Side-chain swaps in a minibinder against a bacterial nuclear transport factor 2 family protein

A tryptophan, the largest of the side chains, stood on a strand at the binding site of this bacterial nuclear transport factor 2 family protein. Leucines, an isoleucine, prolines and glutamates made up much of the rest of the surface facing a 66-residue minibinder. None of the binders described here was made or assayed, and all structures and binding effects are predictions.

The target sequence was: MRVLLVALFFLTITDVSSAQAVSSGFQTEITAFNRRLEDATKRMNNADVMSLWADEGISLLPSTNPLVGKAAIAAFLDRVTAQLQNAKMEKFELQCSPAEGDGNWASEWCDEHQVVSLPGGKPPFDGRGGVPDLLCRWMS

The starting binder was: SIKLDFDSSKAKHKRNPDGSITVFQFLKNGGKIVYELPDPDKNEVILRIYDKDGKIIYEKSFVLTF

Modelled complex:
């Protein structure tokens, strides 16, 4: 009796992909992380943004050499913020796909929308982009 | 991203002879994460996660937009 029930459960699992949707609990954590990133970025607070980056983080930007490591990412953000003195981030929003992964890591794609008001009557910057996000939660 | 548990002394970035870029992140469990940019001017990225035996456990391709 036990052997037949176990065999039936194994026959119902088909996974031809190397990744699956994360658990609902992990998806909730990822959604909360995305909201923290939105808030810190909208406030243009580089210290708060950098607190969300792993030390070994990789930032991939269009038409830009990869930024490897937290120090390189921080230096880039400092240059951007210096060029944006007296600007205001009016909007920074992420709309992300359901995350894929396991209990230790997650991959998501996010549509980014930012609106930055510029001083001196200049037209605002209104930018849209797609960004990959690789999130990791290692147990050890 | 969230902090990853990996050996940062093993992270590498190289430009290949054909102009492509490869970025490596090595994991303490013996696996790795590899980002391939086959043509950096096209903003194409291939993300691969490898287990300790060198088998691909995740692969996704995307285009960076701005």
């Amino acid at each position: 009796m036990r052997v037949l029930l176990v065999a039936l459960f194994f026959l119902t699992i088909t996974d031809v992909s190397s990744a699956q949707a994360v658990s609902s609990g992990f998806q909730t954590e990822i959604t909360a992380f995305n909201r923290r990133l939105e808030d810190a970025t909208k406030r243009m607070n580089n210290a708060d943004v950098m607190s969300l980056w792993a030390d070994e983080g990789i930032s991939l930007l269009p038409s830009t050499n990869p930024l490897v490591g937290k120090a390189a990412i921080a230096a880039f953000l400092d240059r951007v913020t210096a060029q944006l003195q007296n600007a205001k981030m009016e909007k920074f929003e992420l709309q992300c796909s359901p995350a894929e992964g396991d209990g230790n890591w997650a991959s998501e794609w996010c549509d980014e929308h930012q609106v930055v008001s510029l001083p001196g009557g200049k037209p605002p910057f209104d930018g849209r982009g797609g960004v990959p996000d690789l999130l990791c939660r290692w147990m050890s | 991203s969230i902090k990853l548990d990996f050996d940062s002394s093993k992270a590498k970035h190289k430009r290949n002879p054909d102009g492509s870029i490869t970025v490596f992140q090595f994991l303490k469990n013996g696996g790795k994460i590899v980002y391939e940019l086959p043509d950096p001017d096209k903003n194409e990225v291939i993300l691969r996660i490898y287990d300790k035996d060198g088998k691909i456990i995740y692969e996704k391709s995307f285009v960076l937009t701005f």

The tryptophan, target Trp105, lay against binder Ile49 and Tyr58. Binder Val23, Tyr35 and Val45 covered target Ile58 and Leu60, while binder Lys60 formed a salt bridge with target Glu100. Each step applied one or more swaps to the parent sequence, meaning the best design up to that point, and was judged against it.

In step 1, Thr65 to Leu was predicted to be neutral and was not kept. In the binder's tail, threonine had hydrogen-bonded to the backbone of target Gly130. Leucine instead rested against target Leu11 and paired its backbone with that of target Phe9, so one set of contacts may simply have paid for the other.

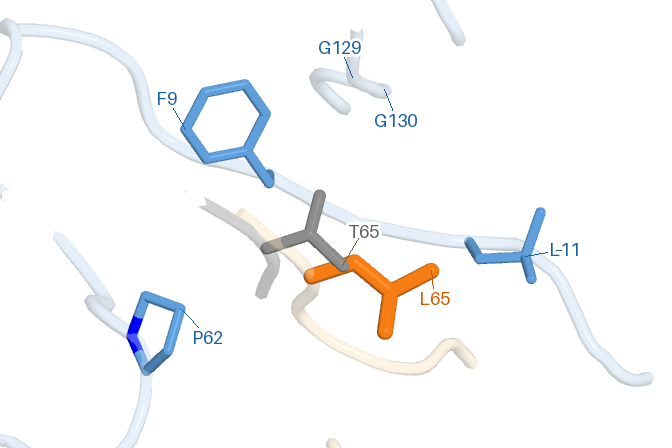
Thr65 to Leu, with the old side chain in gray, the new one in orange, and target residues including Phe9, Leu11 and Gly130 in blue. Here and below, any dashes link polar atoms that lie close in one sampled model; only those that persist from model to model count as bonds in the text.

Step 2 combined Ser1 to Thr with Leu37 to Met and came out level in the prediction. Neither original residue had a stable hold on the target. The threonine at the chain's tip reached target Asp102, and the methionine on the third strand grazed target Pro66. These additions apparently counted for little, and the parent sequence stood.

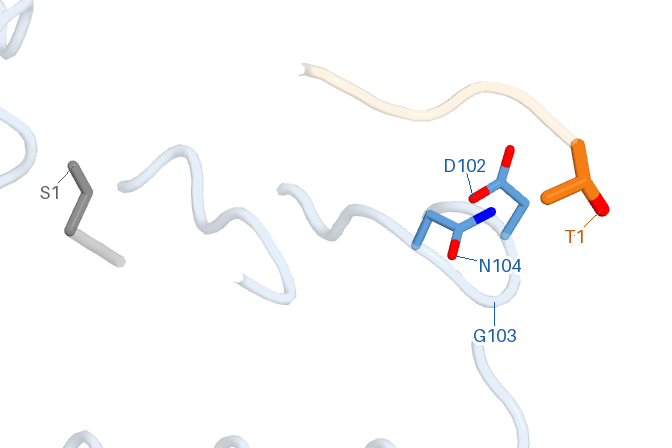
Ser1 to Thr near target Asp102, Gly103 and Asn104, with the old binder laid onto the new pose.

Ser9 to Tyr and Ala11 to Val, in step 3, gave a better predicted binder, and both were carried forward. Neither of these first-strand positions had engaged the target consistently. Tyrosine still did not, but valine reached target Ile58 and Val68, nonpolar partners suited to its branched hydrocarbon side chain. The binder also moved, gaining contacts through its first two residues and losing others, including that of its His13 with target Val68. The gain could not be assigned to either swap alone.

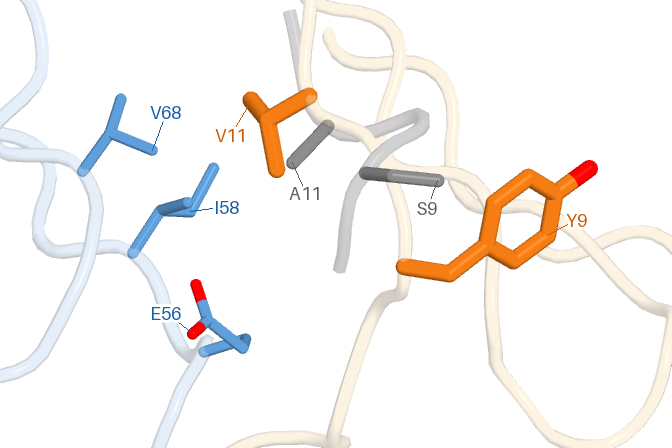
Ala11 to Val and Ser9 to Tyr, with target Glu56, Ile58 and Val68.

Step 4, Phe62 to Ile, was predicted to diminish binding and was discarded. The phenylalanine, on the fifth strand, had lain against target Pro132, whereas isoleucine met target Leu11 as the binder shifted. Aromatic rings often stack well against proline, and losing that pairing may explain the setback.

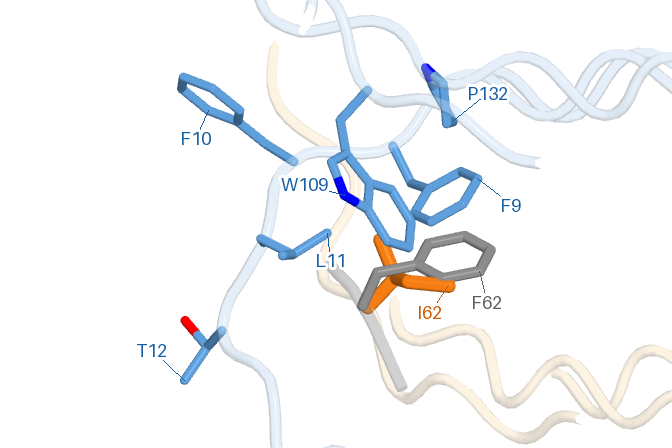
Phe62 to Ile among target residues including Leu11, Trp109 and Pro132.

With Ser8 to Leu in step 5, the design was predicted to bind more tightly and became the parent sequence. This loop position traded a hydrogen bond to the backbone of target Glu56 for close packing against the same residue. Although charged at its tip, glutamate has a hydrocarbon stem that a leucine can lean on. The binder also resettled, bringing its Val11, His13 and Ile21 against target Glu56, Val68 and Pro66 respectively, so the benefit may have been spread along the interface.

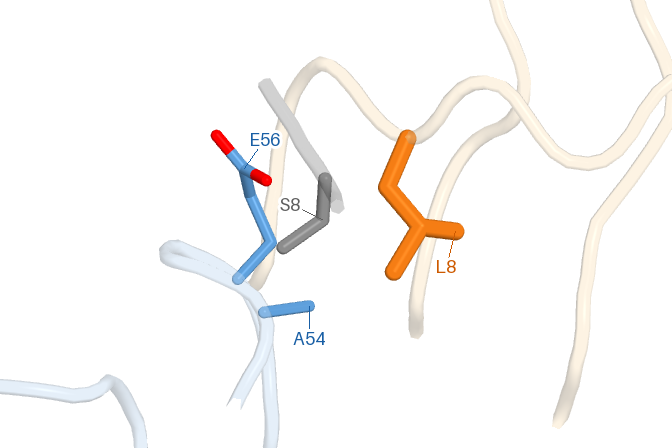
Ser8 to Leu beside target Ala54 and Glu56.

Leu4 to Asp, in step 6, was predicted to be beneficial and was retained. The leucine, in the binder's opening loop, had no lasting partner in the parent sequence, and aspartate only brushed target Asn104. The binding position changed, and binder Tyr58 settled against target Glu100. A charged group may have suited this loop better than an idle greasy one, but the local contacts did not explain the gain.

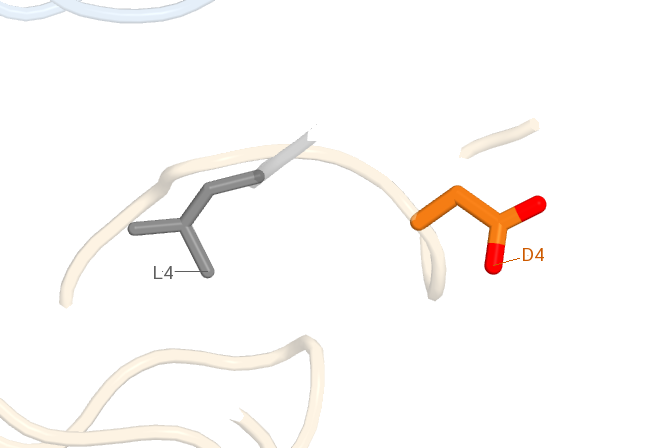
Leu4 to Asp, with the old binder laid onto the new pose and no target residue near enough to draw.

Step 7, His13 to Glu, left predicted binding about the same and was not adopted. Both side chains reached from the first strand to target Val68, which suggested that this contact did not require a ring. Elsewhere, binder Asn43 gained a hydrogen bond to target Ser63 without evident benefit.

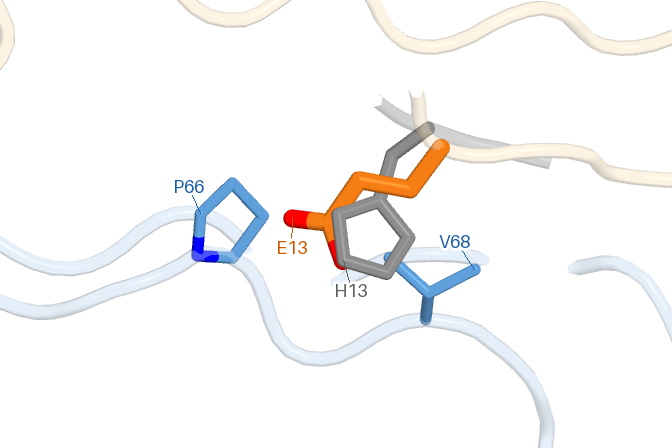
His13 to Glu beside target Pro66 and Val68.

Step 8 paired Tyr9 to Lys with Val23 to Ile and produced a far poorer predicted binder, so neither was kept. Lysine skimmed target Glu56, as the tyrosine by then did, and isoleucine on the second strand preserved valine's contacts with target Ile58 and Pro66. The binder shifted, but the unchanged partners gave no clue to which swap was responsible.

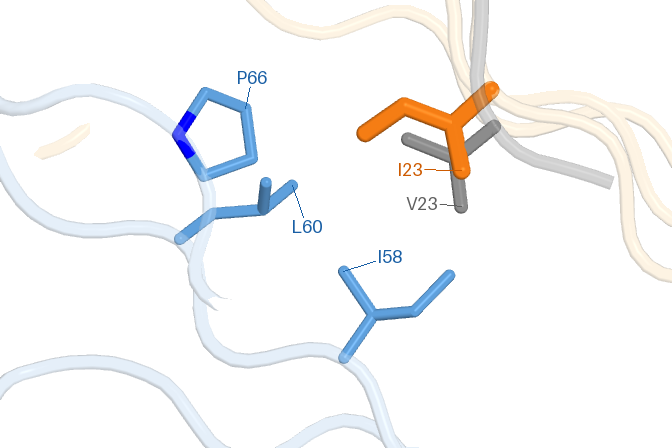
Val23 to Ile with target Ile58, Leu60 and Pro66.

Lys14 to Glu was predicted to be neutral in step 9, leaving the parent sequence unchanged. Neither side chain at this first-strand position held on to the target, which probably explains why reversing the charge mattered so little. New contacts elsewhere, such as binder Phe62 with target Ile13, brought no net advantage.

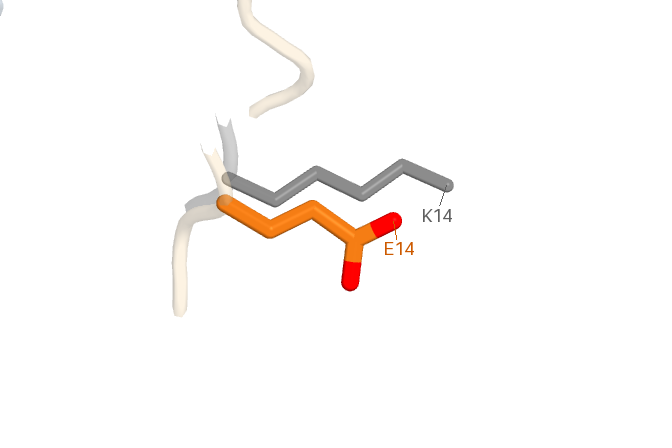
Lys14 to Glu, with no target residue close enough to be shown.

In step 10, Asp5 to His, Gln25 to His and Ile33 to Thr together came out far behind in the prediction and were dropped. The binder could no longer be placed reliably, so only the old contacts were informative. Asp5 had touched target Met139. Gln25, on the second strand, had hydrogen-bonded to the backbones of target Leu4 and Glu56, and Ile33, on the third, had nestled against target Leu134. Histidine may have lacked the geometry for those bonds, and threonine is a smaller, more polar neighbor for a leucine, but no single swap could be blamed.

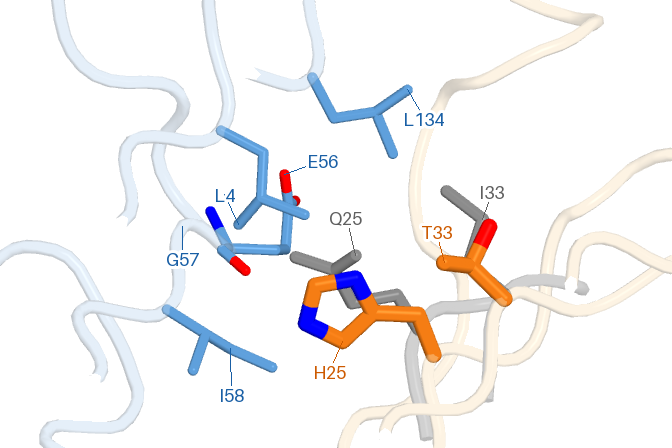
Gln25 to His and Ile33 to Thr, with target residues including Leu4, Glu56, Ile58 and Leu134.

Step 11, Tyr9 to Glu, was predicted to be strongly deleterious and was rejected. Both residues made only glancing contact with target Glu56, though the binder moved. Repulsion between glutamates would not account for the similar loss in the variant carrying lysine here. An inference that fits both is that tyrosine, which favors strands, helped hold this part of the binder in shape.

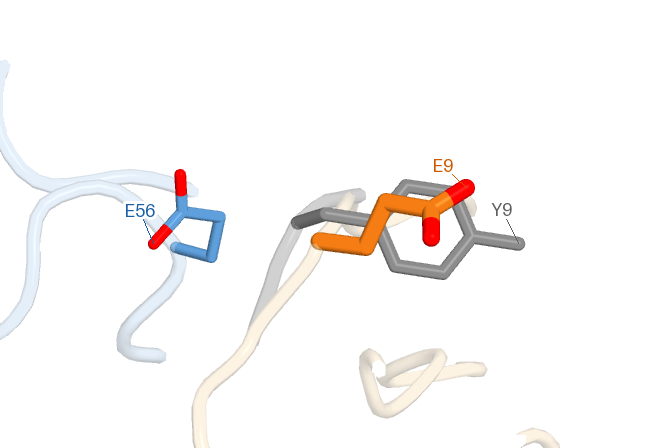
Tyr9 to Glu next to target Glu56.

After Tyr9 to Pro and Val11 to Ala in step 12, the design was predicted to bind much more weakly, and the parent sequence stayed. Proline remained at the fringe of target Glu56. Alanine touched target Ile58 in place of valine's partners, Glu56 and Val68, and binder His13 lost Val68 too. Proline lacks the backbone hydrogen used in strand pairing and alanine fills less space, so either could have contributed.

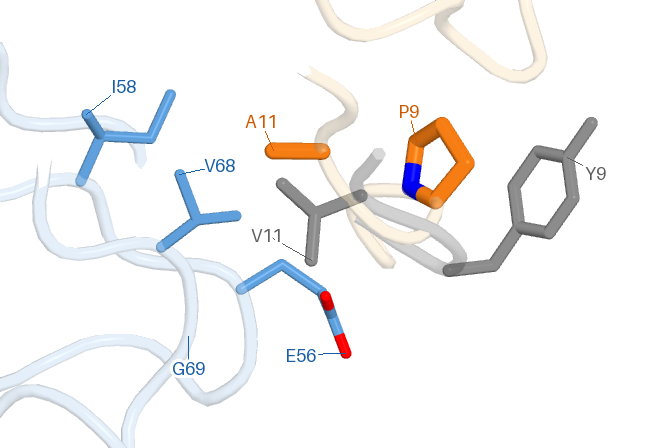
Val11 to Ala and Tyr9 to Pro, with target Glu56, Ile58, Val68 and Gly69.

Step 13 introduced Asp5 to Tyr, Asp7 to Tyr and Thr65 to Leu, a set that was predicted to diminish binding and was not kept. All three lay in loops. Position 5 gave up target Met139 for a faint touch of Asn104, while the previously unengaged position 7 found target Trp138. Position 65 exchanged contact with target Phe9 for a backbone hydrogen bond to Phe10. Binder Phe62 also lost target Pro132, as in step 4, a possible cost that the new contacts did not repay.

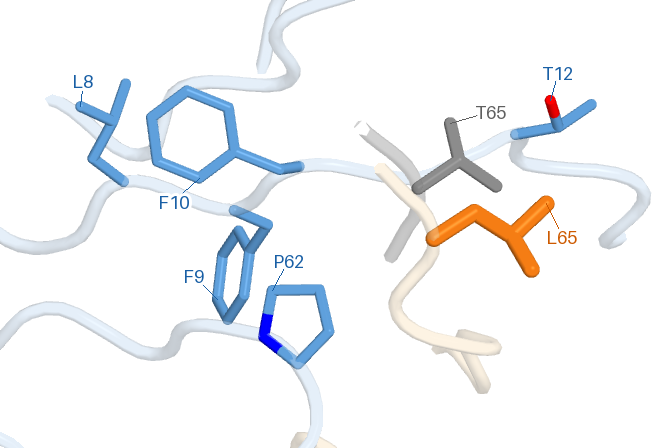
Thr65 to Leu among target residues including Phe9, Phe10 and Pro62.

Val23 to Ile, made alone in step 14, came out even with the parent sequence in the prediction and was not adopted. The slightly larger side chain still met target Ile58 and Pro66, and binder Val63 gained a backbone hydrogen bond with target Thr12. This tolerance pointed to Tyr9 to Lys as the likely source of the loss in step 8.

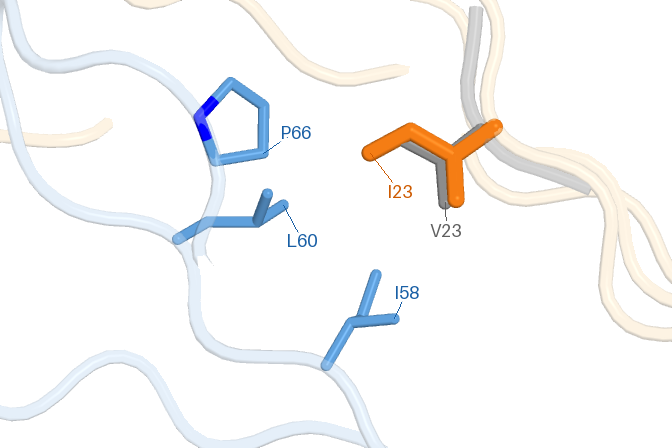
Val23 to Ile beside target Ile58, Leu60 and Pro66.

In step 15, Ile2 to Lys, His13 to Met and Lys14 to Glu came out ahead in the prediction, and all three entered the parent sequence. Positions 2 and 14 had no persistent target contact before or after. Methionine kept histidine's contact with target Val68 and added Pro66, a natural fit for a flexible nonpolar chain, while binder Asn43 gained a hydrogen bond to target Ser63. Since Lys14 to Glu alone had been neutral, methionine was a plausible contributor, but its effect was not isolated.

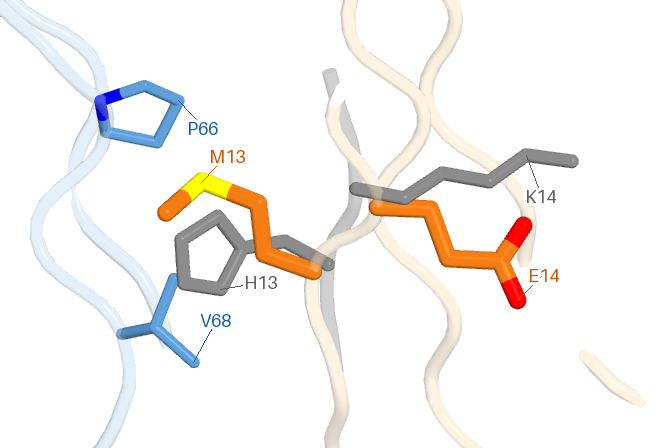
His13 to Met and Lys14 to Glu, with target Pro66 and Val68.

Asp7 to Val with Val23 to Phe made a poorer predicted binder in step 16, and both were set aside. Valine firmed up a marginal loop contact with target Trp138. Phenylalanine kept target Ile58 and Pro66 and extended to Leu60 and Val68. However, binder Met13 lost both its partners, and binder Arg15 lost its hydrogen bond to target Asn65. The large ring may have won its contacts by crowding out its neighbors.

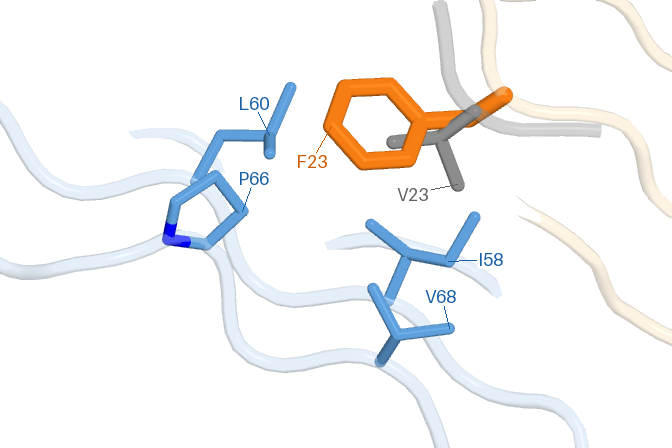
Val23 to Phe with target Ile58, Leu60, Pro66 and Val68.

Step 17 brought Val11 to Lys, Met13 to Glu and Glu14 to Ile, which together were predicted to be deleterious and were discarded. Lysine retained target Glu56 and Val68, reached Gly69 and formed a salt bridge with Glu56. Glutamate at position 13 kept target Val68 but lost Pro66, and position 14 remained unengaged. Charged groups must shed water to pair up, so the salt bridge may have been poor compensation for two nonpolar side chains at the interface.

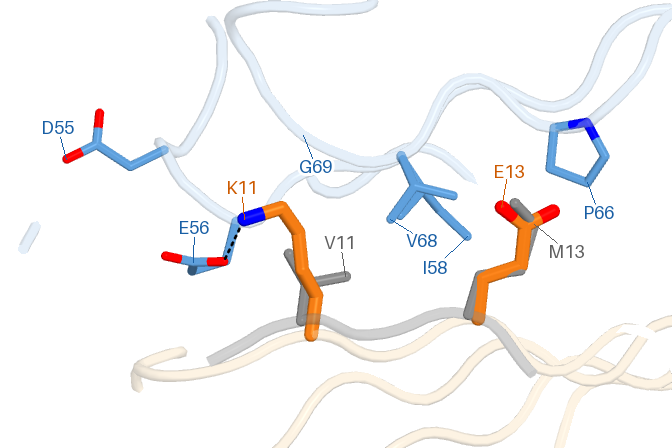
Val11 to Lys and Met13 to Glu, with target residues including Glu56, Pro66, Val68 and Gly69.

With Val11 to Leu in step 18, the binder was predicted to bind more weakly, and valine stayed. Both side chains met target Glu56 and Val68, so the contacts did not explain the difference. Valine is more compact and branches next to the backbone, which may have suited both the space and the strand.

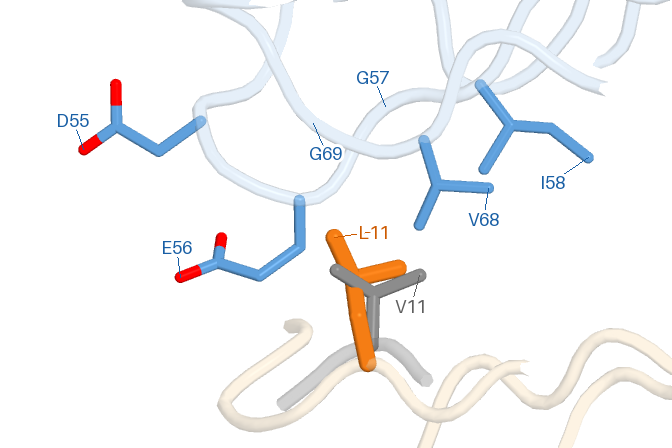
Val11 to Leu among target residues including Glu56, Ile58 and Val68.

The best design overall was the one from step 15, a far better predicted binder than the start, with a confidently modelled interface. It carried Ile2 to Lys, Leu4 to Asp, Ser8 to Leu, Ser9 to Tyr, Ala11 to Val, His13 to Met and Lys14 to Glu.

Its sequence was: SKKDDFDLYKVKMERNPDGSITVFQFLKNGGKIVYELPDPDKNEVILRIYDKDGKIIYEKSFVLTF

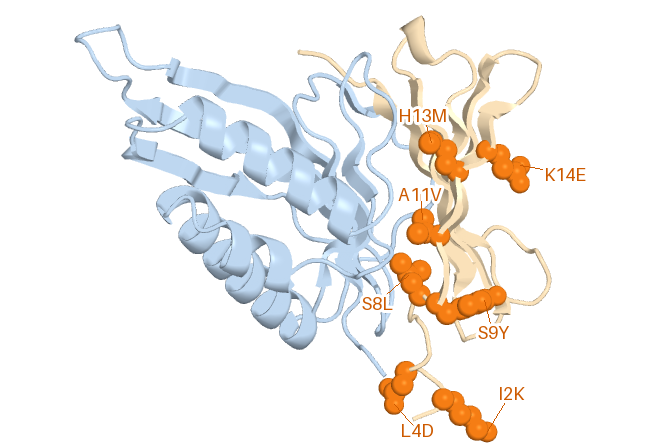
The whole final complex, with the target in pale blue, the binder in pale orange and the side chains that differ from the start as orange spheres.

The predictions favored moderately sized nonpolar side chains over target Glu56, Ile58, Pro66 and Val68. On the binder, that meant leucine at position 8, valine at 11, probably methionine at 13, and valine or isoleucine at 23. They also favored an aromatic ring at 62 against target Pro132, as well as tyrosine at 9 and aspartate at 4, although those two hardly met the target.

Other binder positions supported the modelled interface without being tested singly. Gln25 supplied hydrogen bonds to the target backbone, Ile33 and Ile49 covered target Leu134, and Val45, Leu64 and Phe66 gave nonpolar cover to target Leu60 through Pro62. Binder Tyr58 lay against target Trp105 and joined binder Lys60 in holding target Glu100. The predictions argued against charge or proline at binder position 9, longer side chains at 11, a bulky ring at 23, and replacing Gln25 and Ile33 together, though several of these warnings rested on combined swaps. Overall, they favored side chains that fitted the available space and preserved their neighbors' contacts over ones that merely touched more of the target.